The target was the ribonuclease P protein component from Cyanophyceae.

Target sequence: MALPKRHRLTRNRDFVAVRRLGQRASSAVLRAGVRPRNSNGGRLPSRFGITVSQKVSKRAVVRNRLKRRVSAAIQALLPRLKNDLDVVIVLRSAAIQCDYEQLLQQLKQLLLELEVLNGDP

Starting nanobody, numbered sequentially along the chain: QVQLVESGGGLVQAGGSLRLSCGASGTTFNIVRMGWYRQASGKQRELVASIWSNGYKDYADSVKGRFTISRDNAKNTVYLQMNSLKPEDTAVYYCKATALVDDWTESYWGQGTQVTVSS

Here is the predicted structure of the unmutated complex.
């Protein structure tokens, strides 16, 4: 199931802003960056952008499958998301070898490190 | 590299106020977030307040309405105004700066300043 539209990061300038001005964390499988949206009220939904380059796979079928797995992992974490954040997830080549549970745990750990999730350690 | 110099801690009566300061020096143009964390004896370090380069402010629920973070861009200094202090605010307060270095972020910490709130 695809992410709800309100949780999708789509504009290139917003991806660039997260990359150039955001806080970052990484693992062997994923890289993640986070930056607050320009909100004073804490009322905007957090947005996610998912990037899989052709360096990971030249096959669109493979890249789209990986994006769907990460989207599903993000949806599983939605109840715990903080508001007002733009988040960019970059899949690394090692992600091809991960099943859903491995991707979910890797993503969860990075998002906790970046303070994107409300903590329940 | 970023160096952080903290000041403003001390002993204060419950209901009182303190203002913490943290000056940043070195390569400061790469700083994307500055803030205050605290660690009470026997507890994990927790975020108190932070301010991002775009002006967004974040507060722990326990301090909202009582603490205010602000930044003086000309001095590369962040402040934490702490009002209506309670004994449970007693902790070592650490300034943190998060800077972009090439393709990752680095965290820099101050040495900490003790805040003690007596009843």
């Amino acid at each position: 199931m695809a992410l709800p539209k309100r949780h999708r990061l789509t504009r290139n300038r917003d991806f660039v802003a997260v990359r150039r001005l955001g806080q970052r964390a990484s693992s062997a499988v994923l890289r993640a960056g986070v930056r607050p949206r320009n909100s004073n009220g804490g009322r905007l939904p957090s947005r996610f952008g998912i990037t899989v380059s052709q360096k990971v796979s030249k096959r669109a079928v493979v890249r789209n499958r990986l994006k769907r797995r990460v989207s599903a992992a993000i949806q599983a974490l939605l109840p715990r998301l903080k508001n007002d954040l733009d988040v960019v997830i970059v899949l690394r080549s090692a992600a091809i070898q991960c099943d859903y549970e491995q991707l979910l745990q890797q993503l969860k750990q990075l998002l906790l490190e970046l303070e994107v999730l409300n903590g329940d350690p | 590299q970023v160096q952080l110099v903290e000041s403003g801690g001390g002993l204060v009566q419950a209901g009182g106020s303190l203002r913490l300061s943290c000056g940043a020096s070195g390569t400061t143009f790469n700083i994307v977030r500055m803030g205050w964390y605290r660690q009470a004896s026997g507890k994990q370090r927790e975020l108190v307040a932070s301010i991002w380069s775009n002006g967004y402010k974040d507060y722990a629920d326990s301090v909202k309405g009582r603490f205010t973070i602000s930044r003086d861009n000309a001095k590369n200094t962040v402040y934490l105004q702490m009002n209506s202090l309670k004994p449970e605010d007693t902790a070592v307060y650490y300034c943190k700066a998060t800077a972009l270095v090439d393709d990752w972020t680095e965290s820099y910490w101050g040495q900490g300043t003790q805040v003690t709130v007596s009843s």

All structures and binding effects described here came from computational prediction, not from measurement.

The first design carried W104L in the binder's CDR3 and was inferior by the score to the starting nanobody. The tryptophan had only grazed the target's R24, and the leucine did the same, so the contacts did not explain the decline. The starting sequence remained the running best.

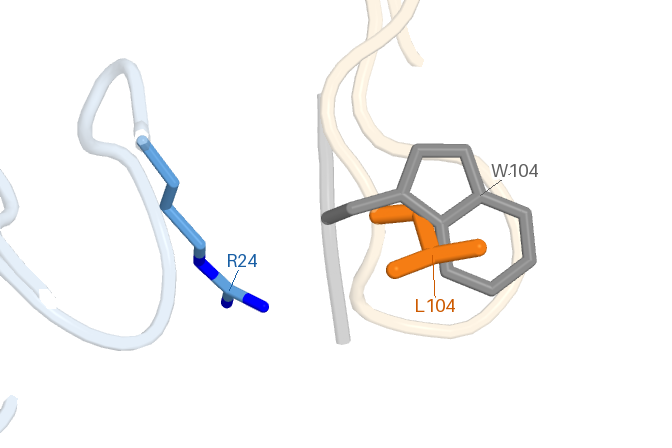
W104L near the target's R24, with the old side chain in gray, the new one in orange and the target residue in blue. Only one of the repeated predictions is pictured each time, with dashes for its possible hydrogen bonds; the text counts only contacts that most of the models share.

N54R and Y56N, made together in CDR2, were predicted to impair binding severely. The binder's N54 had hydrogen-bonded to the target's N38 and P36 backbone, while Y56 had rested against target residues P36, S39 and D84 and hydrogen-bonded to D84. The variant could not be placed reliably. Disrupting this patch was a likely cause, but the blame could not be divided between the replacements.

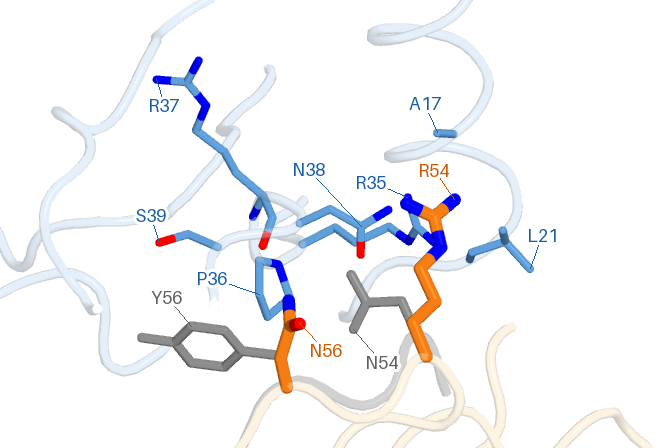
N54R and Y56N laid onto the earlier design's pose, near target residues R35 to S39.

With W52G in CDR2 and D103Q in CDR3, predicted affinity was lower. W52 had lain against the target's Q23, V34, R35 and P36, whereas glycine, having no side chain, kept no stable contact. In a changed pose, Q103 retained a backbone hydrogen bond to target R24 and added hydrogen bonds to R24 and the L21 backbone. Losing the large ring may have outweighed these gains, though neither replacement was tested alone.

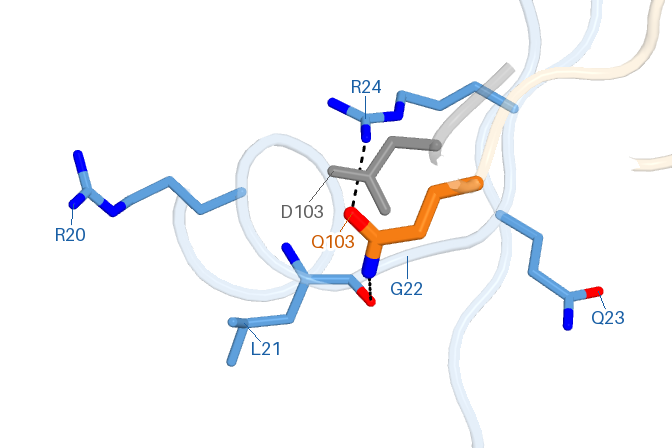
D103Q beside target residues R20 to R24, with the old binder laid onto the new pose.

R33L in CDR1 made the nanobody far less likely to bind, by the model. The arginine had formed a hydrogen bond with the target's Q23 and a salt bridge with its E115. A leucine side chain can supply neither, which probably explained why no dependable pose emerged.

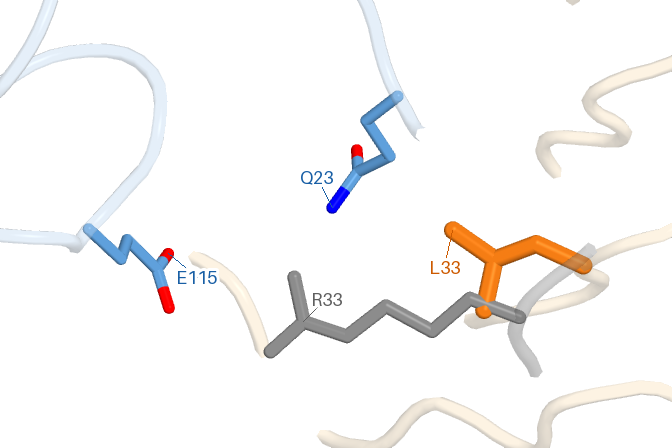
R33L with the target's Q23 and E115.

Y56D on its own was predicted to be very harmful. The tyrosine had covered the target's P36, S39 and D84 and hydrogen-bonded to D84, while the aspartate variant had no trustworthy placement. The replacement presumably cost the ring's contact surface and also brought a negative charge toward the acidic D84.

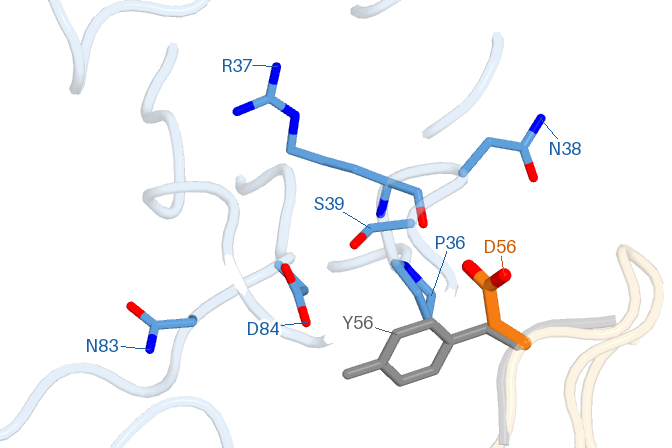
Y56D laid onto the earlier design's pose, near target residues including P36, S39 and D84.

S53D in CDR2 was predicted to improve binding. The serine had merely brushed the target's L21, but the aspartate formed a salt bridge with target R35. This charge pair apparently more than repaid the contacts lost elsewhere, between binder V32 and target L21 and between binder L100 and target R24. S53D was carried forward in the new running best.

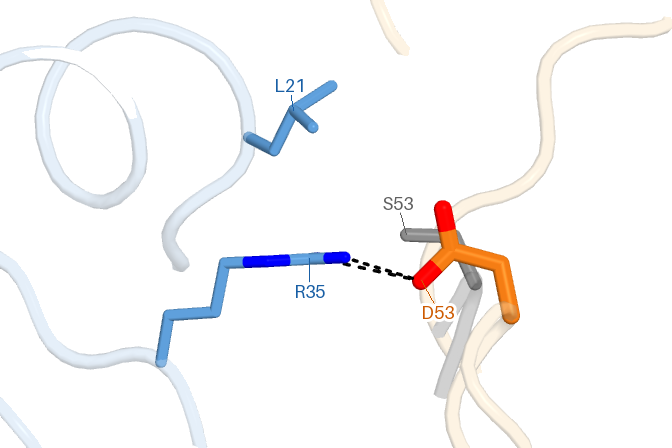
S53D with the target's L21 and R35.

Adding T98V in CDR3 gave a design that was superior by the score. In the running best, T98 had made only glancing contact with the target's Q23, whereas valine settled against it. The two side chains are similar in shape, with a methyl in valine where threonine has a hydroxyl, so a nonpolar surface seemed to fit better against the glutamine. The running best now held S53D and T98V.

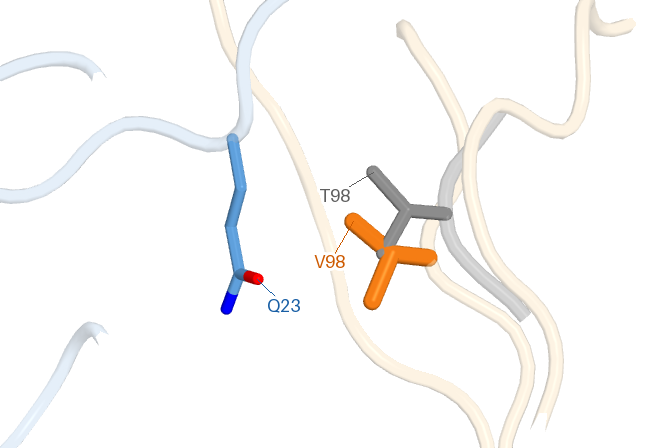
T98V with the target's Q23.

K57M in CDR2 left predicted affinity about the same. Neither lysine nor methionine made lasting contact with the target, which was consistent with the charge mattering little here. The replacement was not kept.

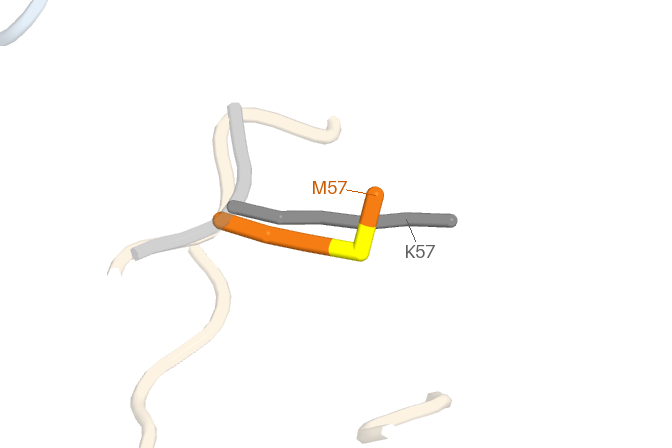
K57M, with no target residue close enough to be drawn.

L100I in CDR3 was predicted to be harmless but brought no gain. Isoleucine leaned on the target's L21 as leucine had, suggesting that either branched hydrophobic side chain could serve. The binder's W104 lost contact with target R24 at no evident cost, and the running best was unchanged.

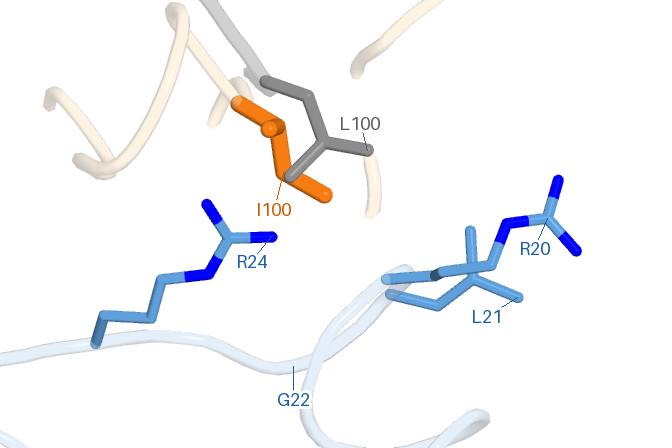
L100I among the target's R20, L21, G22 and R24.

The design with D102T in CDR3 was roughly level with the running best by the score. Both aspartate and threonine only skimmed the target's R24, so the negative charge had apparently gained little from that arginine. D102 was retained.

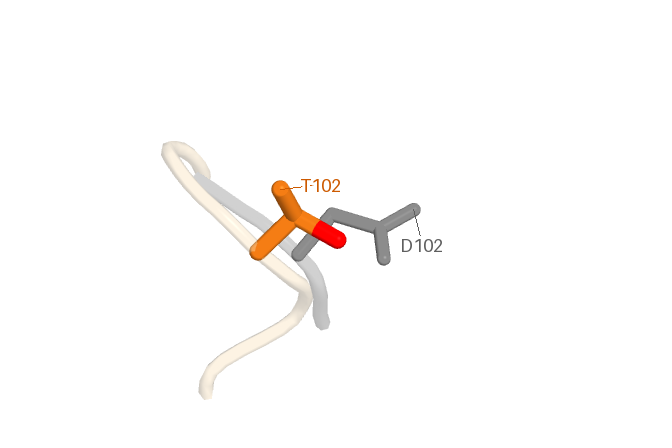
D102T, with no target residue near enough to appear.

Y56K was predicted to impair binding. Lysine still touched the target's P36 and found a hydrogen bond to the S39 backbone, but it gave up the tyrosine's packing and hydrogen bond with target D84. The binder's N54 also lost its bond to the P36 backbone. No salt bridge to D84 appeared, so an opposite charge seemed a poor substitute for a rigid ring holding a hydroxyl in place.

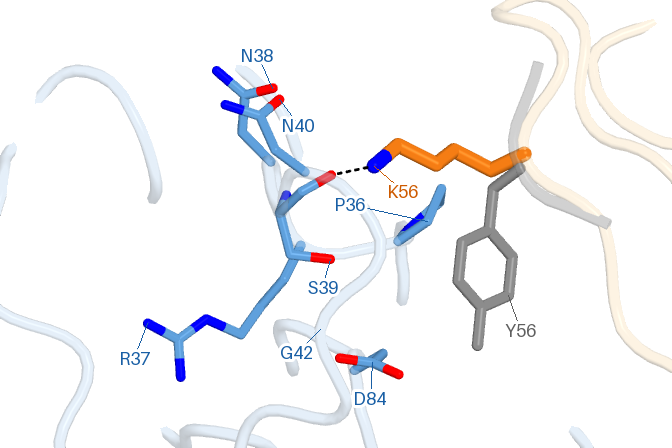
Y56K near target residues including P36, S39 and D84.

Predicted affinity was much lower after T105I in CDR3. The threonine had sat against the target's Q23 and R24 and hydrogen-bonded to the R24 backbone, while isoleucine kept only the packing with R24. Elsewhere, the binder's D103 and N54 lost their hydrogen bonds to target R24 and P36, and its W52 left target V34, although binder L47 gained contact with target E115. The threonine hydroxyl had probably anchored CDR3 in a way that supported the wider interface.

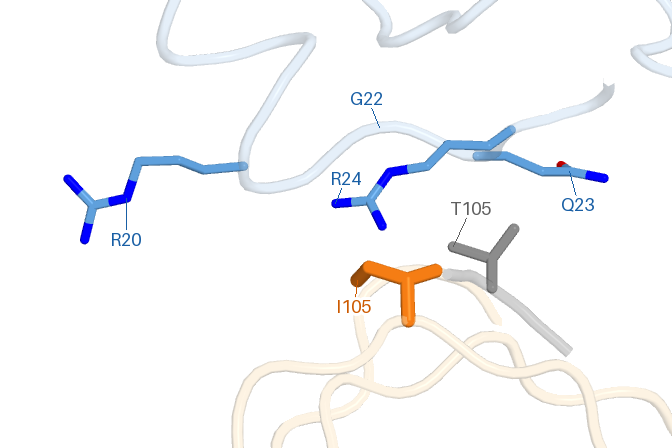
T105I with the target's R20, G22, Q23 and R24.

D53N made the design less likely to bind, by the model. The neutral amide exchanged the salt bridge with target R35 for a hydrogen bond to the target's L21 backbone. Binder V32 gained contact with target G22 and Q23, and binder W52 with Q23, while W104 and T105 in CDR3 stopped packing against target R24. Since both serine and asparagine fell short of aspartate, the negative charge was the likely asset here.

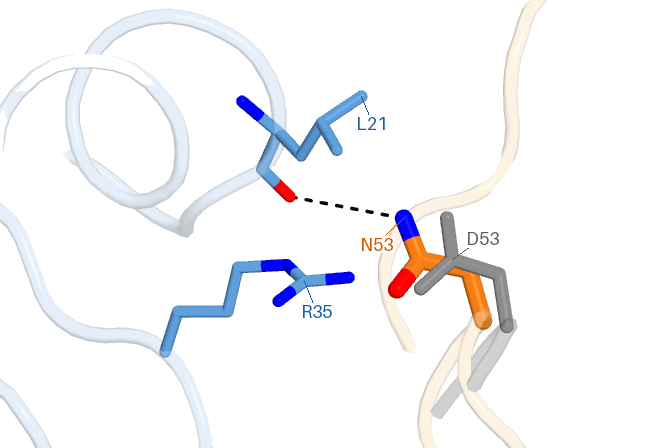
D53N with the target's L21 and R35.

The combination of R33N and V98A was far inferior by the score. The binder's R33 had linked the target's Q23 and E115, and its V98 had rested on Q23, but with both shortened the model found no convincing pose. Loss of the positive charge would fit the R33L result, although the alanine's share could not be separated.

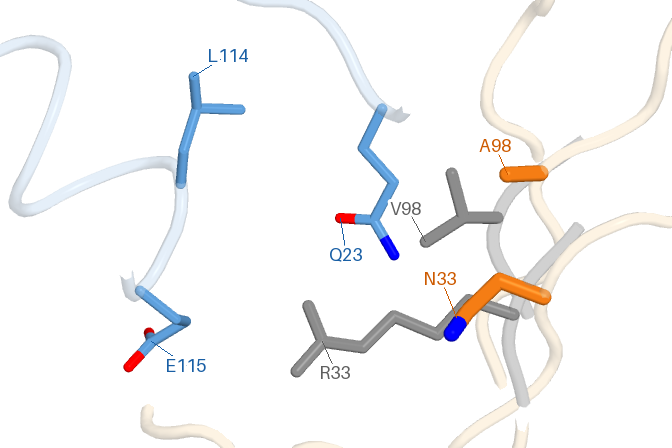
R33N and V98A with the target's Q23, L114 and E115.

W52F was predicted to be harmful. Tryptophan had spanned the target's V34, R35 and P36, whereas phenylalanine reached only P36. Binder R33 gained contacts with target L114 and E115, but binder N54 lost its hydrogen bond to P36, T105 lost its packing against target R24, and binder K64 came near the like-charged target R43. As the design containing W52G had also suggested, this surface seemed to need the full breadth of the indole ring.

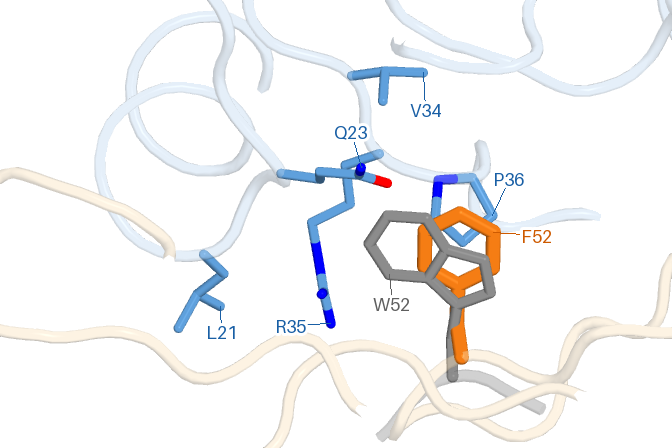
W52F near target residues including V34, R35 and P36.

G55T in CDR2 together with L100Y in CDR3 lowered predicted affinity sharply. Position 55 had no consistent target contact before or after. Where leucine had touched the target's L21, tyrosine hydrogen-bonded to the L21 and G22 backbones and lay against R24. Binder Y56 gained contacts with target N83 and L85, and binder K96 paired with target E115. However, CDR2 lost the D53 salt bridge to target R35 and the hydrogen bonds from N54 and Y56 to target P36 and D84. Those losses probably dominated, and either the bulkier tyrosine or the removal of a flexible glycine could have caused them.

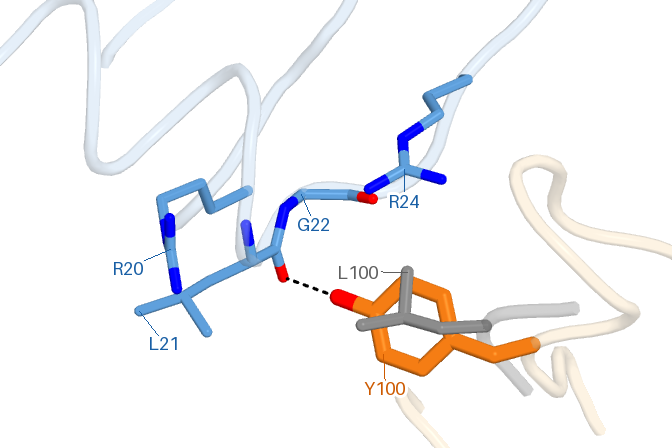
L100Y among the target's R20, L21, G22 and R24.

V32I and R33K, made together in CDR1, were predicted to be helpful. Valine had contacted the target's L21, while the larger isoleucine fitted against G22 and Q23. Lysine preserved the hydrogen bond to target Q23 and the salt bridge with E115, though binder T105 stopped packing against target R24. A closer fit with the charge pair intact was a plausible explanation, but neither replacement could be credited alone. Both were kept.

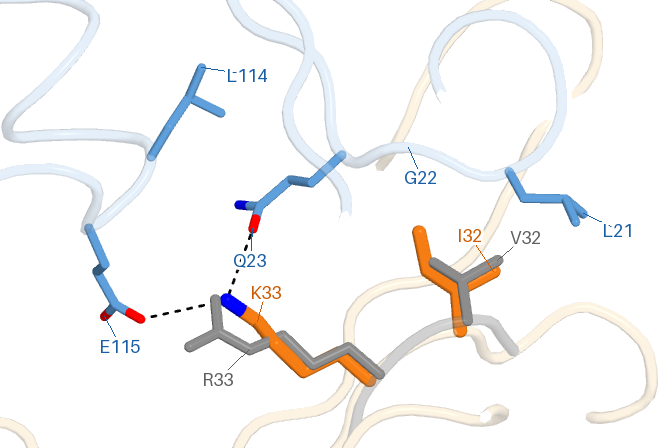
V32I and R33K with the target's L21, G22, Q23, L114 and E115.

The best design overall combined V32I, R33K, S53D and T98V. It was far superior to the starting nanobody by the score, and its interface was modelled with confidence.

Final sequence: QVQLVESGGGLVQAGGSLRLSCGASGTTFNIIKMGWYRQASGKQRELVASIWDNGYKDYADSVKGRFTISRDNAKNTVYLQMNSLKPEDTAVYYCKAVALVDDWTESYWGQGTQVTVSS

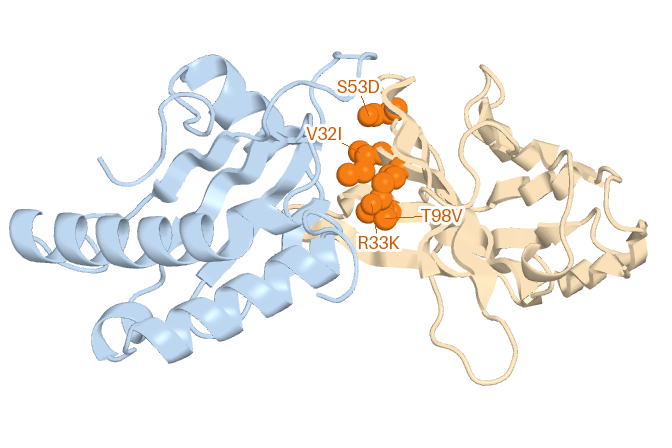
The whole final complex, with the target in pale blue, the binder in pale orange and the side chains that differ from the start as orange spheres.

The predictions favored a binder that met particular target charges with their opposites. This meant a long, positive side chain at position 33 for the target's E115 and Q23, and aspartate at 53 for its R35. In the final model, binder Y37 also hydrogen-bonded to E115 and binder D58 formed a salt bridge with target K82, though neither position was varied.

Around the target's V34 to P36 and D84, the preferred binder residues were a broad tryptophan at 52, a hydrogen-bonding asparagine at 54 (changed only as part of a pair) and tyrosine at 56. Along the target's G22 to S26, the predictions favored branched hydrophobic residues at 32 and 98, tryptophan at 104 and threonine at 105, with the backbone of 103 bonded to target R24. Binder positions 57, 100 and 102 each tolerated the single replacement tried alone there.

The changes to avoid, by the model, were removing the charge at 33 or 53, shrinking or losing the aromatic rings at 52, 56 and 104, and trading the hydroxyl at 105 for hydrophobic bulk. New contacts elsewhere did not make up for losing these features.